A phenylalanine lies beside a tyrosine on the strands that form this site on a cupin domain-containing protein. The surrounding strands and loops supply acidic side chains, prolines and tryptophans, and the binder set against them is a nanobody (VHH) of 126 residues.

Target sequence: MVDDSSDWPWPQSLDAVTAAPDSHIVLMENEQVRVVEVVILPGEKEPMHTHRWPSVMLVDRAARIRYYDEDENVAFESPEREANETAERSPPETEWMEPEPPHAVENIDTIPYHALRVELKNG

Starting nanobody: EVQLVESGGGLVQPGGSLRLSCAASGFTFSSSSYIHWVRRAPGKGEELVARIYLFNGKTYYADSVKGRFTISADISKNTAYLQMNSLRVEDTAVYYCARGFPGHQNSVRLSDFGHWGQGTLVTVSS

Modelled complex:
């Protein structure tokens, strides 16, 4: 790991795979990347955790969520679906993710949230 | 109760400058926040103008405003800013401040944000 990319104020105990192991499962890891499967079941709320590395995140099963910031305030809540709208049919979405301070996600939907997160240890 | 309040809009001639402010109340901008400026021109949809990630200060600007607009934030004052220079008639719009979050930092529709303000009108005309 390159030292000048490690201005990280939170302890390893708040790393996503340590602090929220039920929703963050390591699929593979080497010196360059860590690939994490993100699964949040309906009604589940993650413990507070961090993501220290930037990442490419592919969300292949979106769900309605509530996002809690480091102060436990709700920063975002997905709107209700229209009455005849279904929870499926979005194509997978890929996003660049900057490192994240402590946060937690709650799945407020009836379907699981699923994503893959390719964490880039050298940026 | 959570509020974002924009201010600083007004009537300005082409080539002029304005500084918009976005003050948060009922919550503190956290380091995990993105702050977005979104504008809605008459008869047009929403356009993401600028965005800043408070954790690391990284910014994004729409191509139409690059080099003319600067987004910034002062976390100690719970306020974000949009400095708009070299204004053009095409910049006429209602400007909204919105709080974004990681994973949705490219959102454009105000309804896709957790919190957004009532907007401030900027009119650029001679």
């Amino acid at each position: 790991m390159v030292d000048d990319s490690s201005d990280w104020p939170w302890p390893q105990s708040l790393d996503a795979v340590t602090a929220a192991p039920d929703s963050h499962i390591v699929l593979m890891e080497n010196e360059q990347v860590r690939v994490v499967e993100v699964v949040i079941l309906p009604g589940e709320k993650e413990p507070m955790h961090t993501h220290r590395w930037p990442s490419v995140m592919l969300v292949d099963r979106a769900a309605r969520i509530r996002y809690y910031d480091e102060d436990e305030n709700v920063a975002f809540e997905s709107p209700e679906r229209e009455a005849n709208e279904t929870a499926e049919r979005s194509p997978p979405e890929t996003e660049w993710m900057e490192p994240e301070p402590p946060h937690a996600v709650e799945n407020i939907d009836t379907i699981p949230y699923h994503a893959l997160r390719v964490e880039l240890k050298n940026g | 109760e959570v509020q974002l309040v924009e201010s600083g809009g007004g009537l300005v001639q082409p080539g002029g400058s304005l500084r918009l402010s976005c003050a948060a109340s009922g919550f503190t901008f956290s380091s995990s926040s993105y702050i977005h400026w979104v504008r809605r021109a008459p008869g047009k949809g929403e356009e993401l103008v600028a965005r800043i990630y408070l954790f690391n200060g990284k910014t994004y600007y729409a191509d139409s405003v690059k080099g003319r607009f600067t987004i910034s934030a002062d976390i100690s004052k719970n306020t974000a800013y949009l400095q708009m220079n070299s204004l053009r008639v095409e910049d006429t719009a209602v400007y909204y401040c919105a709080r974004g979050f990681p994973g949705h930092q490219n959102s454009v529709r105000l309804s896709d944000f957790g919190h957004w303000g009532q907007g401030t009108l900027v009119t650029v005309s001679s």

All structures, and all verdicts on whether binding rises, falls or holds, are computed rather than measured. Residues are numbered sequentially along each chain, not by an antibody scheme. Each mutant is made from the best design so far, the incumbent, and compared with it.

In the starting model, CDR1 residues S30, S31 and S32 meet target D69, E70 and P101. In CDR2, Y53, N56 and K58 gather around target E98, while F55 rests against target W8, W10 and P101. In CDR3, R99 forms a salt bridge with target D69, F101 and P102 cover target Y67, F76 and E100, and Q105 and N106 hydrogen-bond to the target's W96 backbone and E95, respectively.

Given Q105→P, the mutant is expected to roughly equal the incumbent in binding the target. The glutamine's hydrogen bond to the backbone of target W96 gives way to contact between the proline ring and target E95, and binder S30 loses target E70. Gains and losses appear to balance, and the starting design stays.

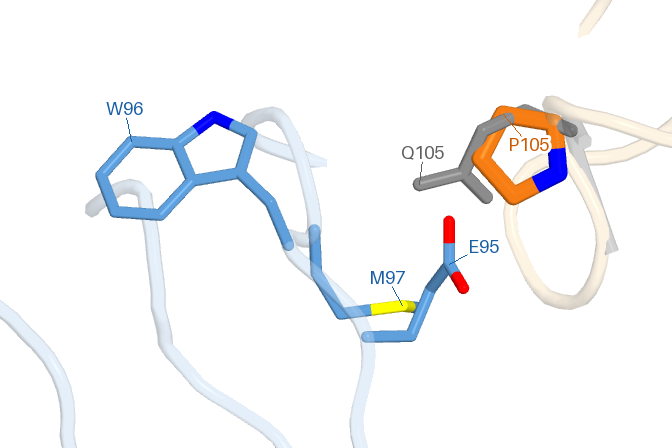
Q105→P beside target E95, W96 and M97, with the old side chain in gray, the new one in orange and target residues in blue. Each close-up shows one of several predicted models, with close polar atoms joined by dashes; a bond that most other predictions lack is treated as absent in the text.

The complex with the R99→Y/H115→L mutant is predicted to be far weaker than the incumbent's. Binder R99 had paired with target D69 and leaned on A75, while H115 only grazed target V74 and A75. The mutant cannot be placed reliably, so its contacts are unknown. Removing a positive charge from this acidic edge is a plausible cause, though the two mutations are not separated.

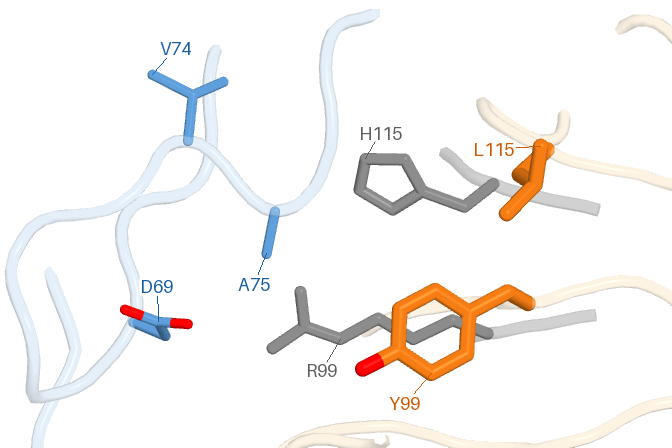
R99→Y/H115→L with target D69, V74 and A75.

In a word, the prediction for S31→R/P102→G/G114→H is worse. R31 turns a hydrogen bond with target E70 into a salt bridge and reaches W10, and H114 lies against target F76 and E77. However, G102 gives up the proline's hold on target Y67 and E100, the pose shifts, and binder R99 loses its salt bridge. A more flexible CDR3 may outweigh the added contacts.

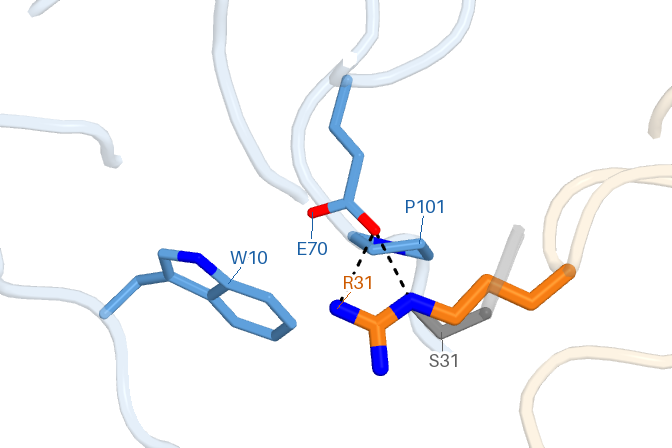
S31→R with target W10, E70 and P101.

The binder carrying G103→R/D112→E/H115→Y is modelled as about matching the incumbent. R103 reaches target M57 and M97 and hydrogen-bonds to target Y113, but sits near the like charge of target R117. Y115 bonds to the backbone of target V74, and E112 remains marginal. Target E95 exchanges its bond to binder N106 for one to the binder's H104 backbone. Repulsion may cancel the gains, and the mutations are not kept.

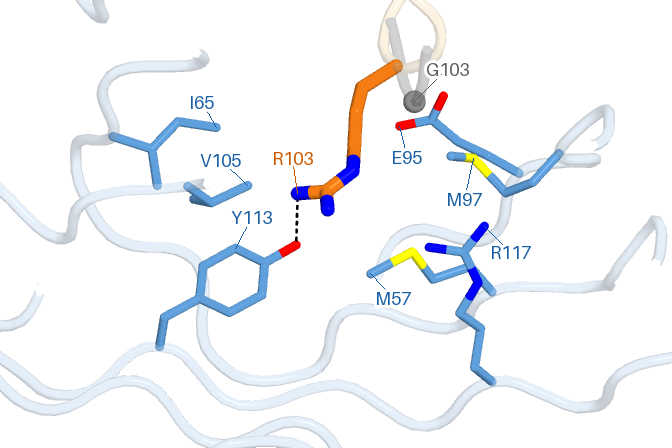
G103→R among target residues including M57, M97, Y113 and R117.

With S31→R alone, binding is expected to stay about level with the incumbent's. The serine's hydrogen bond to target E70 disappears, and the arginine only brushes target E70 and P101, while binder F55 gains target P99. A nearby opposite charge evidently does not guarantee a salt bridge. The starting design remains the incumbent.

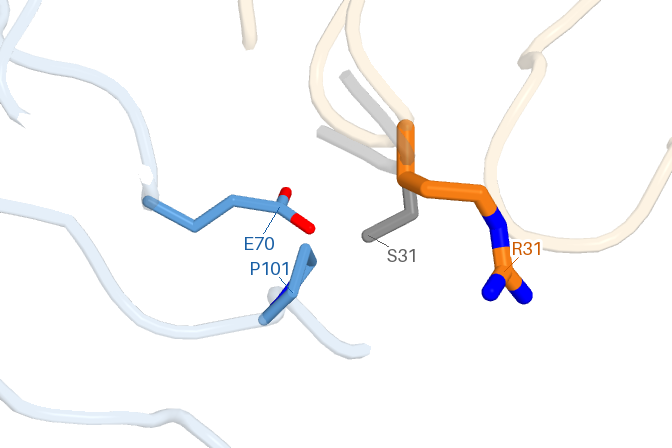
S31→R with target E70 and P101.

The Y53→L/R99→H/P102→R mutant is predicted to bind far less tightly than the incumbent. No dependable arrangement of the complex emerges. The replaced residues had held separate parts of the target: Y53 met E98 and the P99 backbone, R99 paired with D69, and P102 sat against Y67 and E100. Disturbing them together probably removes too much support, but the blame cannot be apportioned.

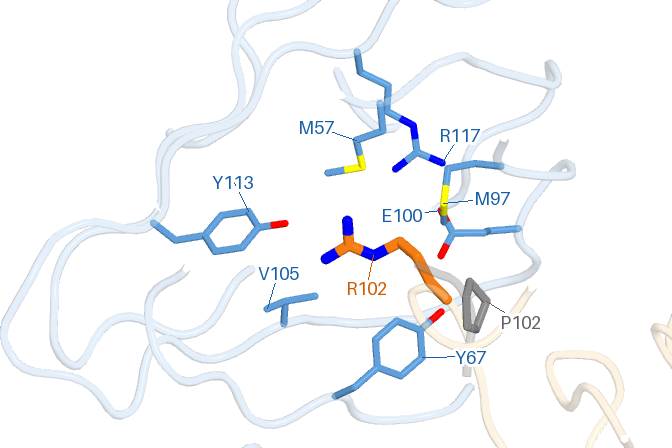
P102→R among target residues including Y67, M97, E100 and R117.

For Y34→T/D112→W, the computed verdict is much worse. Y34 had only skimmed target E98, and D112 target F76, and neither replacement finds a lasting contact. The pose shifts, with binder F101 gaining target A75, but the binder's S30, S32 and R99 lose their links to target E70, P101 and D69, respectively. One or both original residues may help shape the binding loops despite touching so little.

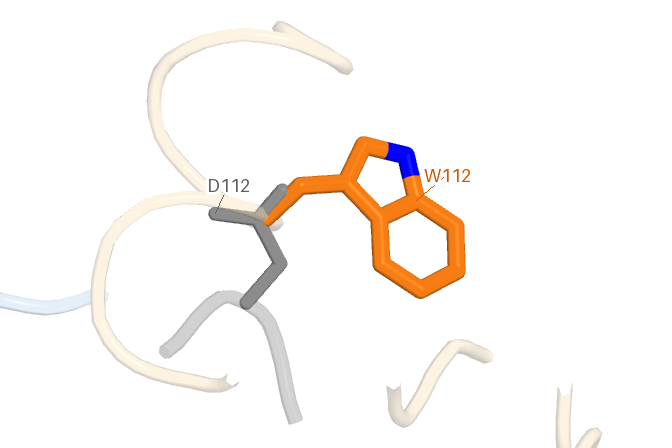
D112→W, with no target residue close enough to be drawn.

Next is the binder carrying Q105→H/D112→Y, which is predicted to underperform the incumbent. H105 keeps the bond to the target's W96 backbone and adds contact with E95 and M97, while Y112 stays at the fringe of target F76. These local contacts do not explain the decline. It may reflect losses elsewhere, since the same links made by binder S30, S32 and R99 disappear again.

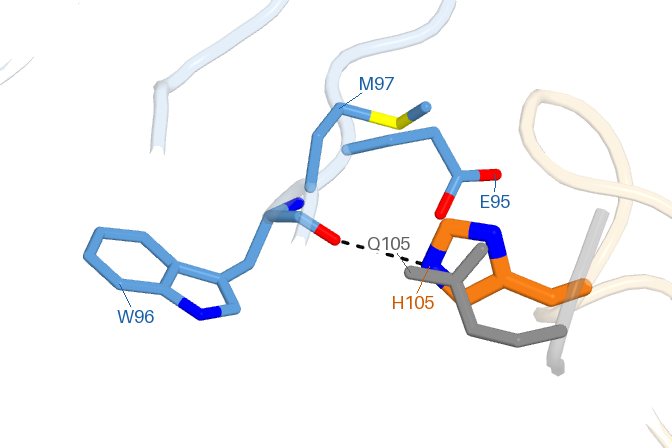
Q105→H with target E95, W96 and M97.

Given K58→S/P102→R, the mutant is expected to fall short of the incumbent. S58 offers target E98 a hydrogen bond in place of a salt bridge. R102 leaves target Y67 and E100 for a salt bridge with E93 and contact with E95 and M97, and binder R99 loses its pairing with target D69. The new ion pair seems not to repay what is surrendered.

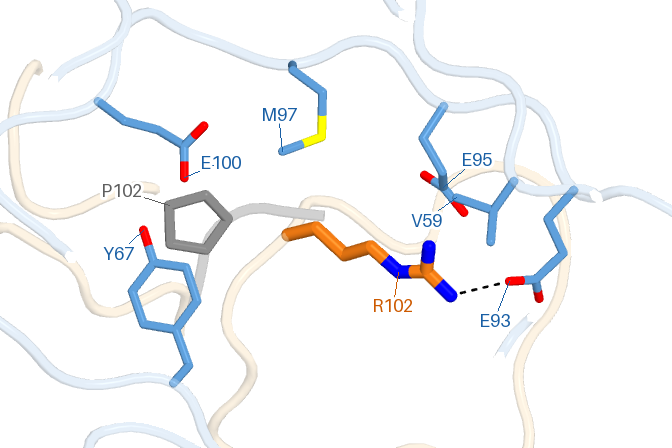
P102→R among target residues including Y67, E93, E95, M97 and E100.

The complex with the S31→R/N56→G/H104→Q mutant is predicted to be tighter than the incumbent's. R31 lies against target W10 and forms a salt bridge with E70, a setting suited to a long side chain with a flat, charged tip. Q104 reaches target F76, whereas the histidine had no stable partner. G56 forfeits the hydrogen bond to target E98, and binder R99 loses its salt bridge. Since S31→R alone is neutral, the gain probably needs at least one of its companions. All three are carried forward.

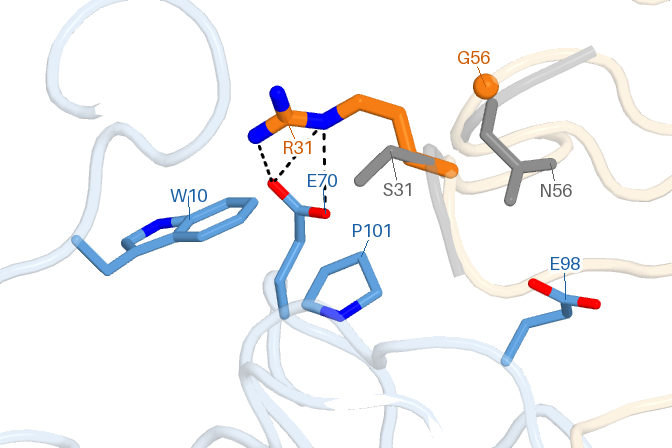
S31→R/N56→G with target W10, E70, E98 and P101.

Summed up briefly, P102→R/Q104→Y is predicted to be worse than the new incumbent. R102 again trades target Y67 and E100 for E93, E95 and M97, and Y104 leaves target F76 to hover near E95. The binder shifts, and its Q105 and N106 lose their hydrogen bonds. Every mutant lacking P102 has fared poorly, suggesting that the compact, rigid ring suits this spot, although it is never changed alone.

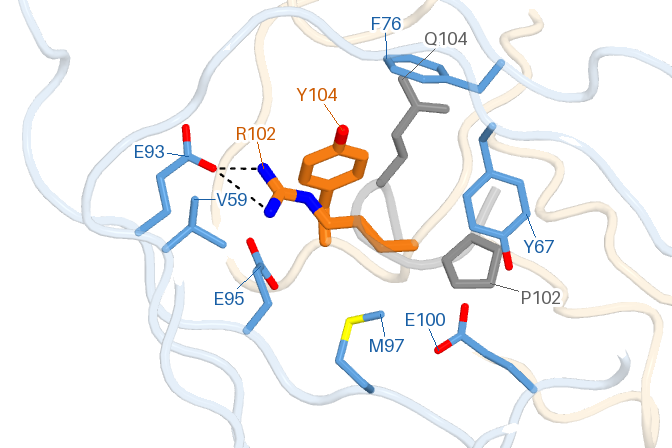
P102→R/Q104→Y among target residues including Y67, F76, E93 and E95.

The binder bearing R31→Y/S32→M is computed to perform far below the incumbent. It settles into no trustworthy pose. Tyrosine cannot reproduce the arginine's salt bridge to target E70, and methionine puts a much longer side chain where serine had fitted against target P101. Lost charge, crowding or both could be responsible.

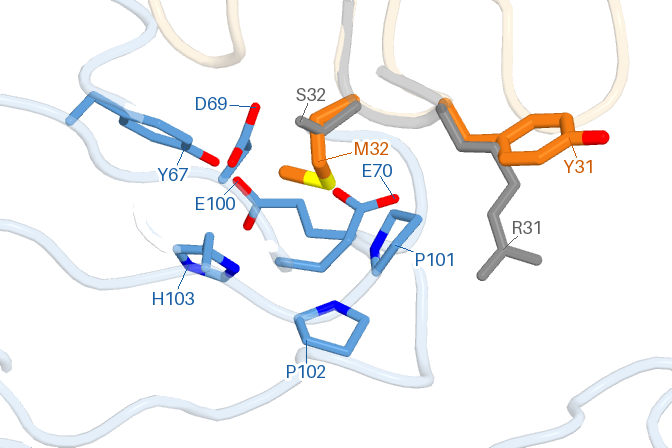
R31→Y/S32→M among target residues including D69, E70, E100 and P101.

With N106→Y, the mutant is expected to trail the incumbent in binding. The asparagine's hydrogen bond to target E95 is replaced by an aromatic ring lying along target E95 and W96. As this is the only mutation, it suggests that a small polar partner for the glutamate is worth more here than extra surface contact.

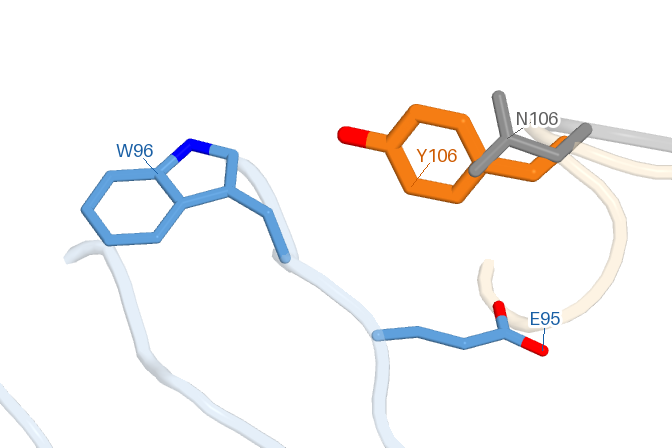
N106→Y with target E95 and W96.

The S33→D/G114→L mutant is predicted to bind more tightly than the incumbent. Where glycine scarcely reached target F76, L114 spreads over V74, A75 and F76, a nonpolar patch well suited to leucine. D33 replaces a serine with no regular contact and sits near the like charge of target D69, yet binder R99 regains its salt bridge to that residue. Hydrophobic burial is the simplest explanation, though D33 might also help orient R99. Both mutations join the incumbent.

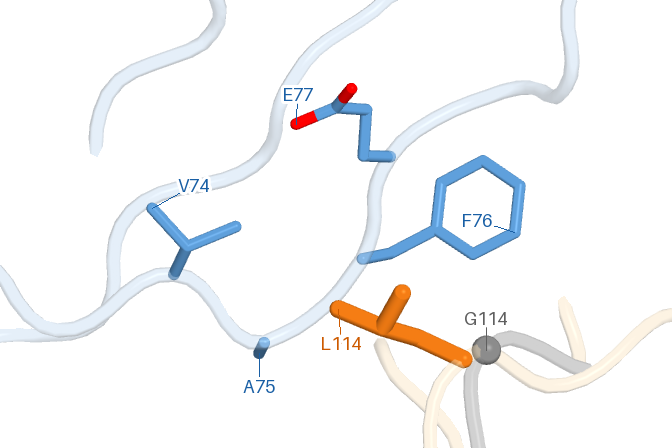
G114→L with target V74, A75, F76 and E77.

The word for Y34→F/N106→T, as modelled, is neutral. F34 stays at the margin of target E98, as the tyrosine did, and T106 preserves the hydrogen bond to target E95, while binder Q105 adds contact with target W96. The result fits a preference for a small hydrogen-bonding residue at position 106. The incumbent is unchanged.

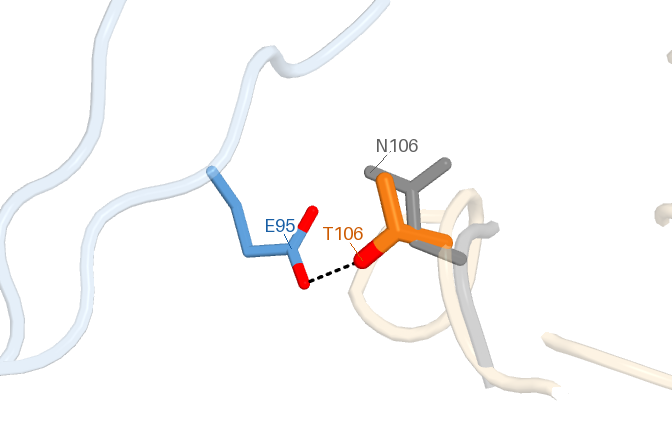
N106→T with target E95.

The binder carrying R31→K/F55→V/F101→M is predicted to underperform the incumbent by a wide margin. K31 touches target W10 and P101 but lacks the salt bridge to E70. F55 had spanned target W8, W10, P99 and P101, of which valine retains only P101. M101 still meets target I65, Y67 and F76, though without an aromatic ring. The uncovered tryptophans are a likely cost, but any of the three mutations may contribute.

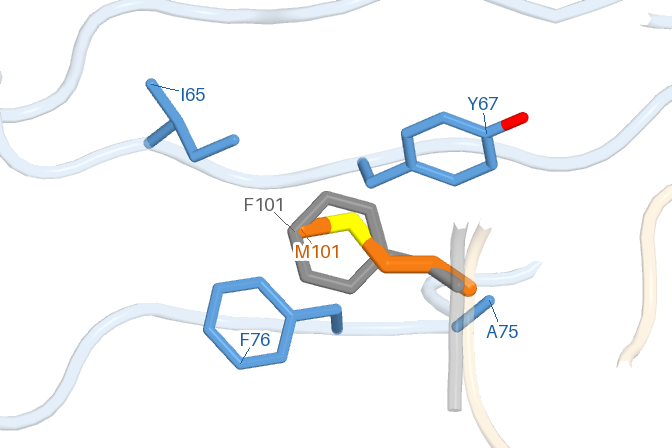
F101→M with target I65, Y67, A75 and F76.

Given Q105→P on the present background, the mutant is expected to surpass the incumbent. As before, a hydrogen bond to the target's W96 backbone is exchanged for contact with E95, so the local contacts do not explain why a formerly neutral mutation now helps. Proline's restricted backbone may better suit a CDR3 that contains Q104 and L114. The mutation is kept.

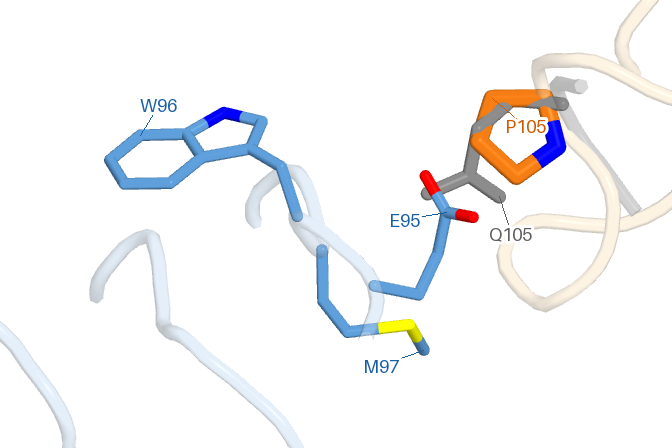
Q105→P with target E95, W96 and M97.

The complex with the R99→M/L114→Y/H115→W mutant is predicted to be far weaker than the incumbent's. In the incumbent, R99 pairs with target D69, L114 covers target V74, F76 and E77, and H115 bonds to the target's V74 backbone. The mutant's position is too uncertain to assign contacts. Removing the charge while adding two bulky rings plausibly disrupts this whole edge of the interface.

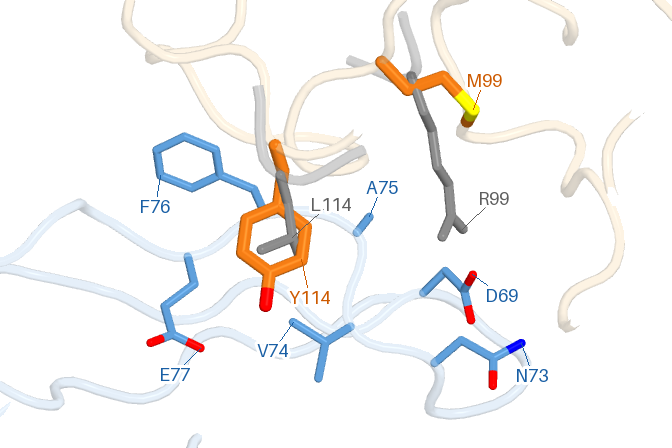
R99→M/L114→Y, with the mutant laid onto the earlier design's pose, beside target residues including D69, V74, F76 and E77.

The best design overall is S31→R/S33→D/N56→G/H104→Q/Q105→P/G114→L. It is predicted to bind far better than the starting nanobody, and its interface is modelled with confidence.

Final nanobody: EVQLVESGGGLVQPGGSLRLSCAASGFTFSRSDYIHWVRRAPGKGEELVARIYLFGGKTYYADSVKGRFTISADISKNTAYLQMNSLRVEDTAVYYCARGFPGQPNSVRLSDFLHWGQGTLVTVSS

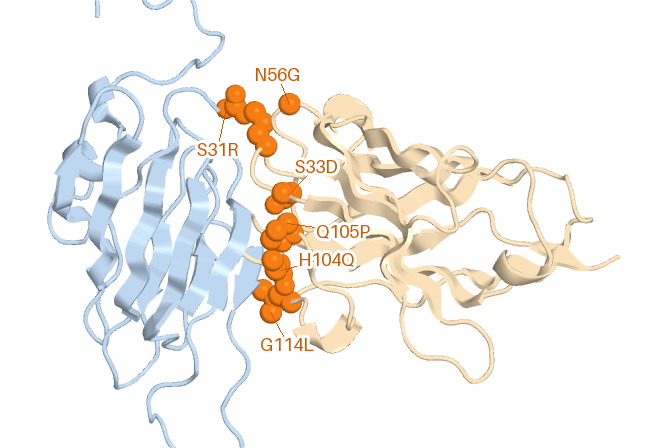
The whole final complex, with the target in pale blue, the binder in pale orange and side chains that differ from the start as orange spheres.

The predictions favor a binder that covers this target's aromatic and nonpolar patches while placing positive charges against the neighboring acids. Binder F55 supplies a broad ring for target W8, W10 and P101. Binder F101 and the compact P102 cover the region around target Y67, and Q104 and the aliphatic L114 extend contact around target F76. Binder R31, K58 and R99 pair with target E70, E98 and D69, respectively. Most of these preferences are inferred from combined mutations, and the D69 salt bridge can lapse in an improved design, although every mutant that replaces R99 fares far worse.

Beside target E95, the predictions favor a small hydrogen-bonding side chain, asparagine or threonine, at binder position 106, and proline at 105 once the other retained mutations are present. They disfavor tyrosine at 106, along with combinations that shrink F55, replace R99 or P102, enlarge S32 or put an aromatic ring at 112. Added contacts are best avoided when they come at the price of these established ones.